User: Which surface of this target, small ubiquitin-related modifier, does my antibody Fv cover?
Target: MSLSDFHSYKMEMGIHFKVKMTTPLKKLKKSYCQRQGVPVNSLRFLFEGQRIADNHTPEELGMEEEDVIEVYQEQIGGHSTV
Antibody: VH: QVQLQESGPGLVKPSETLSLTCTVSGFSIDKDDMHWVRQAPGKGLEWLGVILDEDIDVYNTPFTSRLTISVDTSKNQFSLKLSSVTAADTAVYYCAREKNGTLGHWGQGTLVTVSS VL: EIVLTQSPDFQSVTPKEKVTITCRASQSIGKSLHWYQQKPDQSPKLLIKHTDELDSGIPSRFSGSGSGTDFTLTINSLEAEDAATYYCQQTFFLLITFGQGTKLEIK

Advisor: It covers a strand around target F17 and the neighboring helix, including target K27 through Q36. Numbering runs sequentially along each chain. All structures and binding effects here are computed, with no experimental test.

User: What happens with heavy-chain I56→E and E98→D?

Advisor: The isoleucine touches target V19 and T23, and the glutamate forms a salt bridge with target R35. The pair underperforms the start in silico, with no reliable pose. Burying a charge or shortening the bridging acid could be responsible.

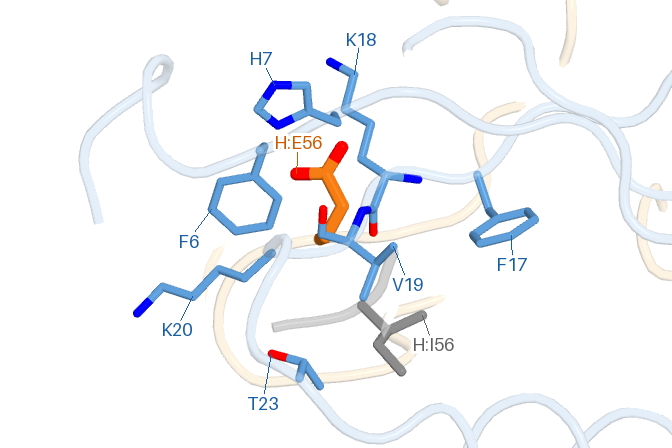
Heavy-chain I56→E overlaid on the earlier pose near target V19 and T23, with the old side chain gray, the new orange and the target blue. Throughout, dashed lines are the polar contacts of just the one model drawn; a bond that most other predictions lack is treated as absent in the text.

User: And heavy-chain D57→E with G101→K?

Advisor: The aspartate pairs backbones with target K18, while the glycine grazes target Q34 and R35. In silico, this roughly ties the start, which stays. Glutamate adds a salt bridge to target K18 and lysine hydrogen-bonds to target R35's backbone, but losses elsewhere may offset both.

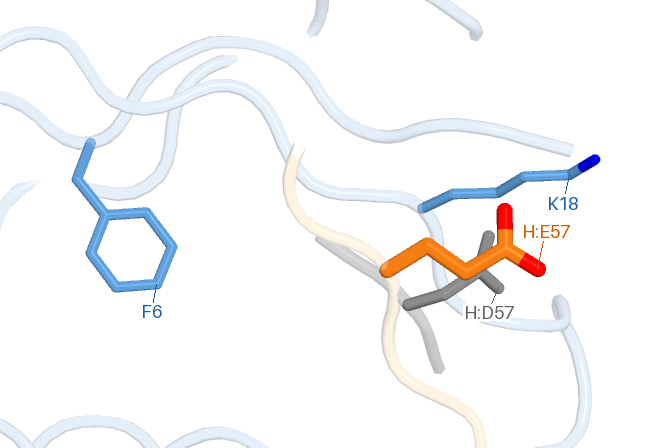
Heavy-chain D57→E beside target F6 and K18.

User: What about heavy-chain G101→E with light-chain S32→L and F93→R?

Advisor: The glycine and serine skim the area around target R35, and the phenylalanine touches target M13. This round underperforms the start in silico. Its pose is too uncertain to show why.

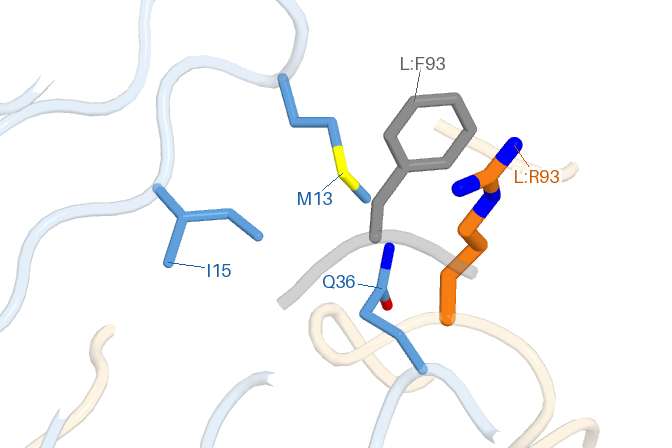
Light-chain F93→R near target M13, I15 and Q36.

User: Heavy-chain E98→D with G101→R?

Advisor: The glutamate bridges to target R35, which the glycine only brushes. The variant underperforms in silico and cannot be placed confidently. A shorter acid may reach that arginine poorly, or the added positive charge may repel it.

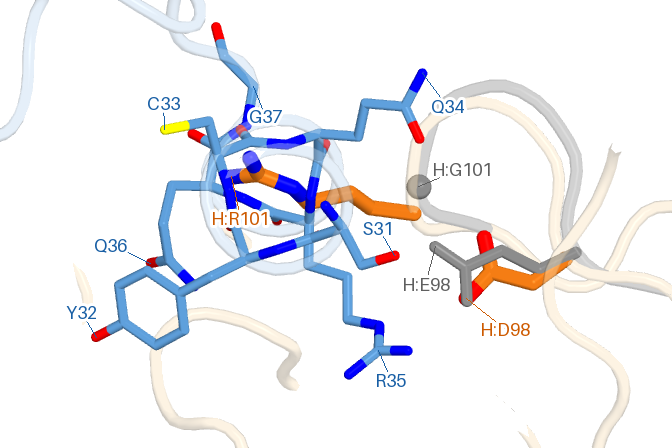
Heavy-chain E98→D and G101→R overlaid on the earlier pose near target R35.

User: Heavy-chain E98→Y with light-chain F93→E?

Advisor: The old residues meet target R35 and M13, respectively. Against the start, these swaps underperform in silico. No dependable pose emerges, but tyrosine cannot form the salt bridge, a plausible cost.

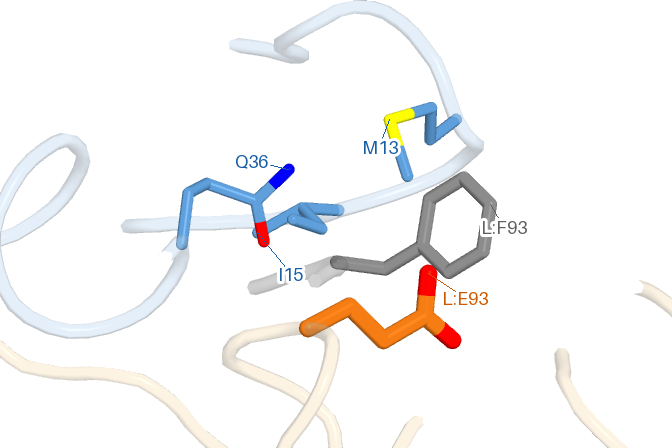
Light-chain F93→E near target M13, I15 and Q36.

User: What does light-chain F92→K do alone?

Advisor: The phenylalanine lies against target Q36 and hydrogen-bonds to it through its own backbone. Predicted performance is about level, so the start stays. Lysine keeps only the hydrogen bond, suggesting that the ring is dispensable.

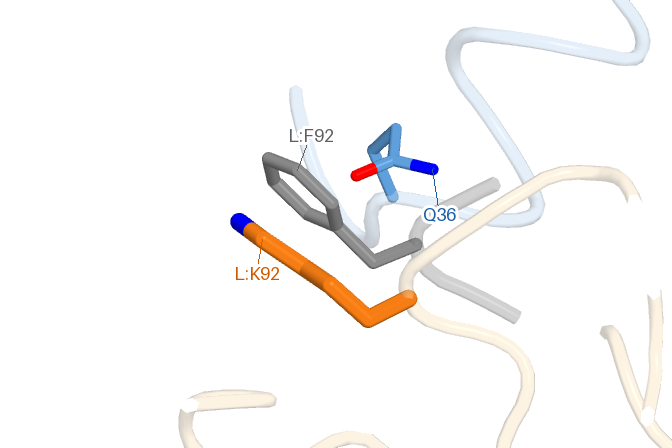
Light-chain F92→K beside target Q36.

User: Heavy-chain I56→V with light-chain S32→F and F92→N?

Advisor: The isoleucine touches target V19 and T23, the serine grazes target R35 and Q36, and the phenylalanine meets target Q36. The trio underperforms the start in silico. Without a trustworthy pose, the cause stays open.

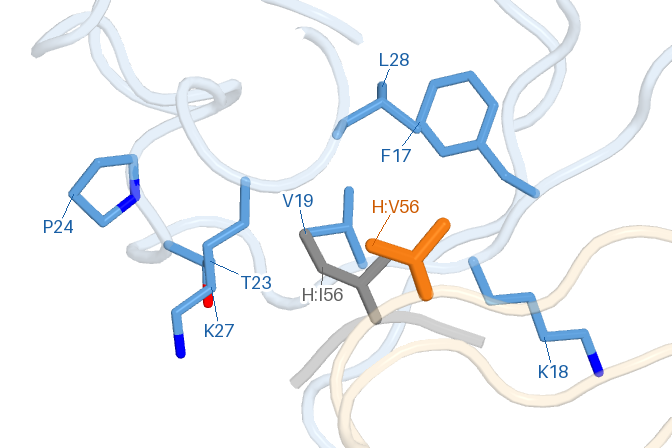
Heavy-chain I56→V near target V19, T23 and L28.

User: Heavy-chain D33→F, D57→I and G101→K?

Advisor: Heavy-chain D33 bridges to target K27 and R35 and hydrogen-bonds to target S31. The other aspartate pairs backbones with target K18, and the glycine skims the helix. This combination outperforms the start in silico by a wide margin, becoming the best design so far.

Phenylalanine rests against target Q34 and R35, isoleucine keeps the backbone pairing and reaches target F6, and lysine bonds to target R35's backbone. Heavy-chain D55 now bridges to target K27. Added nonpolar packing may explain the gain, though no swap is isolated.

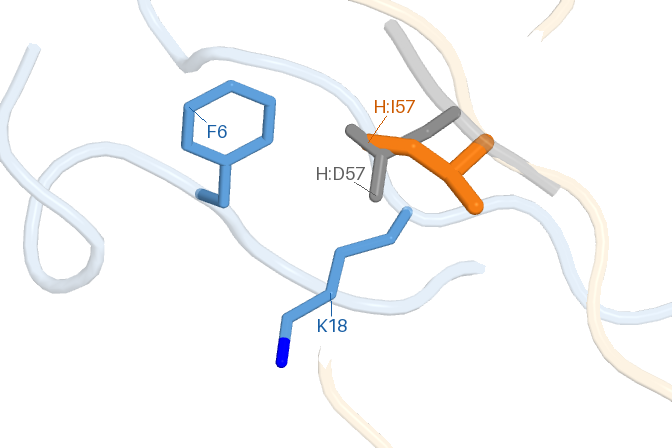
Heavy-chain D57→I beside target F6 and K18.

User: From there, light-chain L95→R?

Advisor: The leucine touches target I15. Arginine outperforms it in silico and is carried forward. It keeps that contact and hydrogen-bonds to target G14's backbone, as heavy-chain T61 now does too. Its long stem and polar tip probably suit this junction of loop and strand.

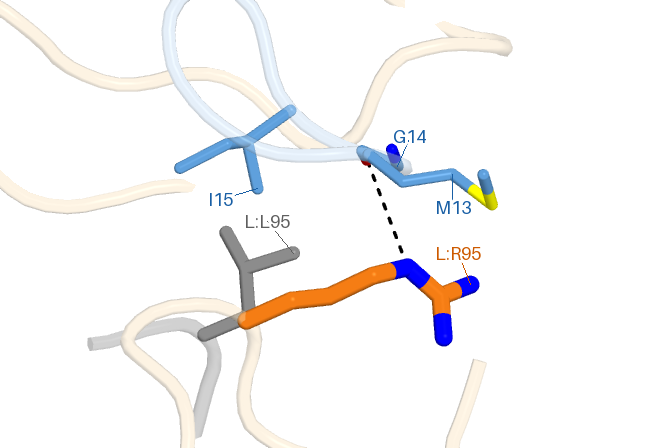
Light-chain L95→R near target M13, G14 and I15.

User: Heavy-chain F33→I?

Advisor: The ring covers target Q34 and R35. In silico, the swap underperforms the best design so far. Isoleucine scarcely reaches target R35, suggesting that a broad aromatic face fits this helix surface better.

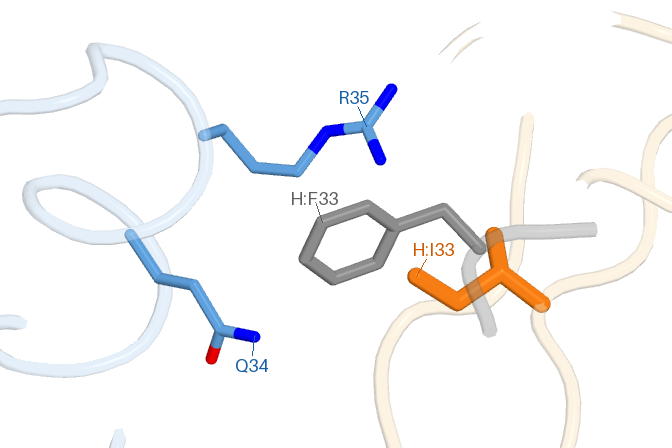
Heavy-chain F33→I beside target Q34 and R35.

User: Heavy-chain D55→Y with I56→Q?

Advisor: The aspartate bonds to target K20, T23 and K27, while the isoleucine touches target K27 and L28. The pair underperforms heavily in silico. Tyrosine keeps the backbone pairing with target K20 but loses the other hydrogen bond and the salt bridge. Glutamine shifts to target F17, V19 and T23. Either the missing acid or a polar group among hydrophobic neighbors could be costly.

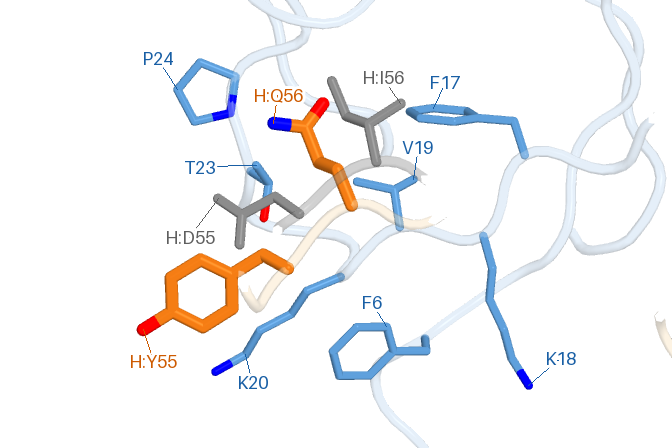
Heavy-chain D55→Y and I56→Q near target F17, V19, K20 and T23.

User: Heavy-chain L52→I and V58→I with light-chain L94→F?

Advisor: Heavy-chain L52 touches target S31 and R35, and the valine touches target I15 and F17. Light-chain L94 meets target E12, I15, F17 and R35. In silico, the result greatly underperforms. The isoleucines make sparser contact, while phenylalanine leans toward target S31, Y32 and Q36. Heavy-chain F33 loses its helix packing, so the new shapes may displace the binder.

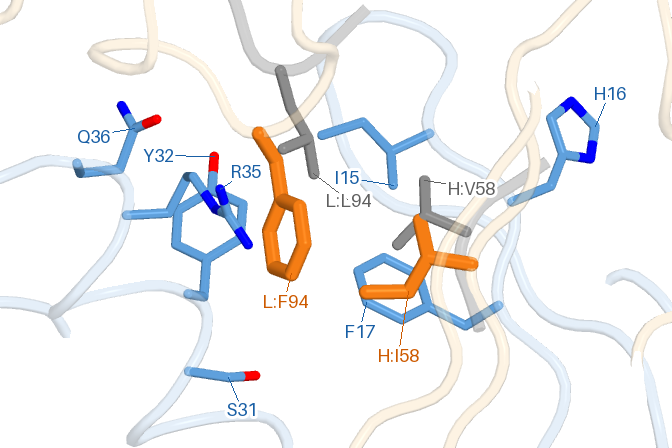
Light-chain L94→F and heavy-chain V58→I near target I15, F17 and Y32.

User: Heavy-chain V58→A with light-chain I29→V?

Advisor: The valine touches target I15 and F17, while the isoleucine has no consistent target contact. Together the swaps outperform the best design so far in silico, and both are kept. Alanine still touches target F17, now joined by heavy-chain L52, and light-chain T91 and F92 gain backbone bonds to target R35 and Q36. Less bulk may allow closer seating, though light-chain V29 could help indirectly.

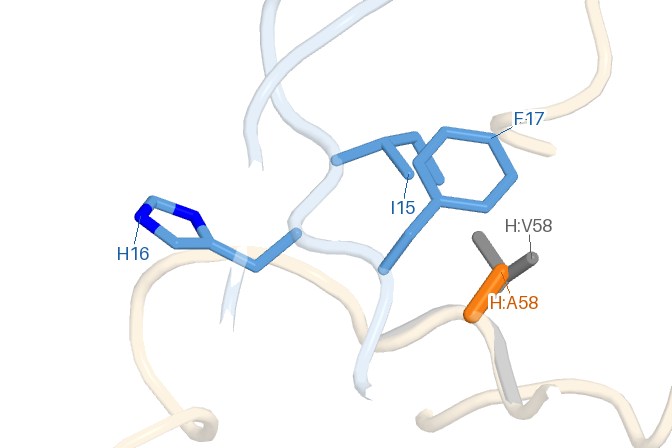
Heavy-chain V58→A beside target I15, H16 and F17.

User: Light-chain T91→S?

Advisor: The threonine's backbone bonds to target R35. The swap makes little difference in silico and is not kept. Serine preserves the bond, so the methyl group seems unimportant.

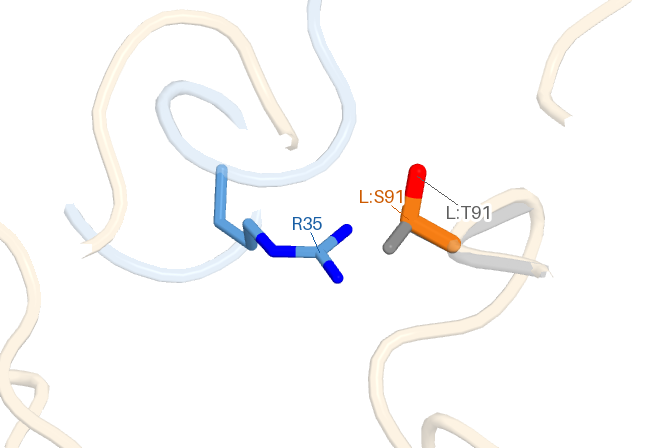
Light-chain T91→S beside target R35.

User: Heavy-chain D55→Y and K101→Q with light-chain L94→N?

Advisor: The aspartate holds target K20, T23 and K27, and the lysine sits near the like-charged target R35. The leucine nestles among target I15, F17, Y32 and R35. This round underperforms sharply in silico, leaving the pose unresolved. Losing the acid or the hydrophobic packing may outweigh any relief of repulsion.

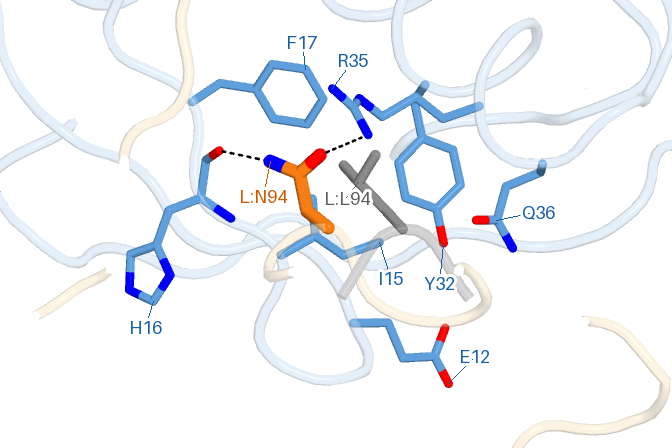
Light-chain L94→N near target I15, F17 and Y32.

User: Heavy-chain I56→F and Y59→K with light-chain R95→E?

Advisor: The isoleucine contacts target V19, K27 and L28, the tyrosine target H16 and K18, and the arginine target E12, G14 and I15. By a large margin, the variant underperforms in silico. Its placement is uncertain, so crowding and lost hydrogen bonds are only possible explanations.

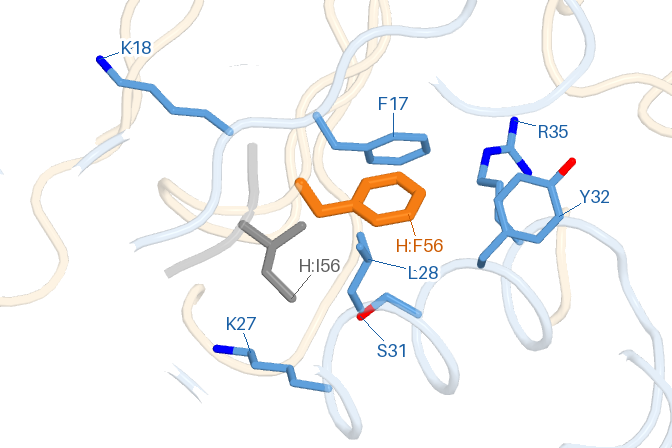
Heavy-chain I56→F near target F17, K27 and L28.

User: Heavy-chain D53→G with I56→M?

Advisor: The aspartate bridges to target K27, and the isoleucine sits against target V19, K27 and L28. These swaps strongly underperform in silico. Glycine loses contact, methionine shifts toward target F17 and S31, and heavy-chain D55 releases target K20. Either swap could be unsettling the loop.

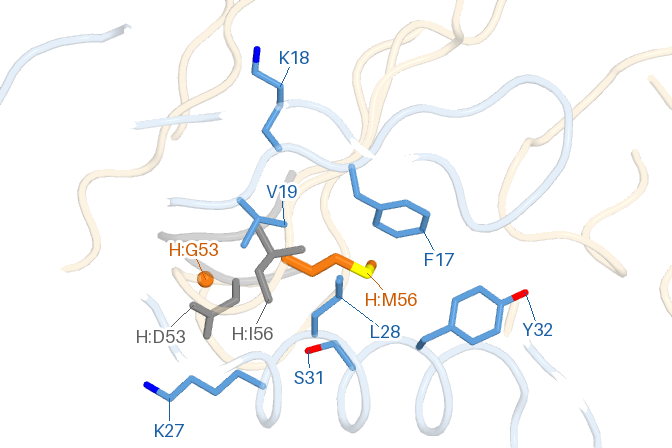
Heavy-chain D53→G and I56→M near target F17, K27 and L28.

User: Which design is best overall, and what does this target want?

Advisor: The best carries heavy-chain D33→F, D57→I, V58→A and G101→K with light-chain I29→V and L95→R. It far outperforms the start in silico, with a confidently modeled interface.
Sequence: VH: QVQLQESGPGLVKPSETLSLTCTVSGFSIDKDFMHWVRQAPGKGLEWLGVILDEDIIAYNTPFTSRLTISVDTSKNQFSLKLSSVTAADTAVYYCAREKNKTLGHWGQGTLVTVSS VL: EIVLTQSPDFQSVTPKEKVTITCRASQSVGKSLHWYQQKPDQSPKLLIKHTDELDSGIPSRFSGSGSGTDFTLTINSLEAEDAATYYCQQTFFLRITFGQGTKLEIK

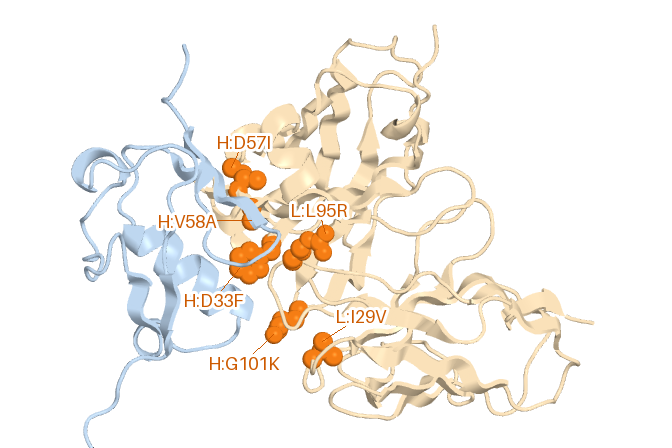
The final complex, with the target pale blue, the binder pale orange and changed side chains as orange spheres.

The predictions favor backbone pairing from heavy-chain positions 55, 57 and 59 to target K20, K18 and H16. Between strand and helix, they favor aliphatic side chains at heavy-chain 56 and light-chain 94, probably with a small one at heavy-chain 58. Acids at heavy-chain 53, 55 and 98 complement target K27 and R35, although that evidence comes from combined swaps. Single swaps support an aromatic ring at heavy-chain 33 and arginine at light-chain 95, while light-chain 91 and 92 bond through their backbones and tolerate the lone swaps tried.

The predictions discourage removing those acids, shortening heavy-chain E98, replacing heavy-chain I56, or putting bulkier or polar side chains beside target F17.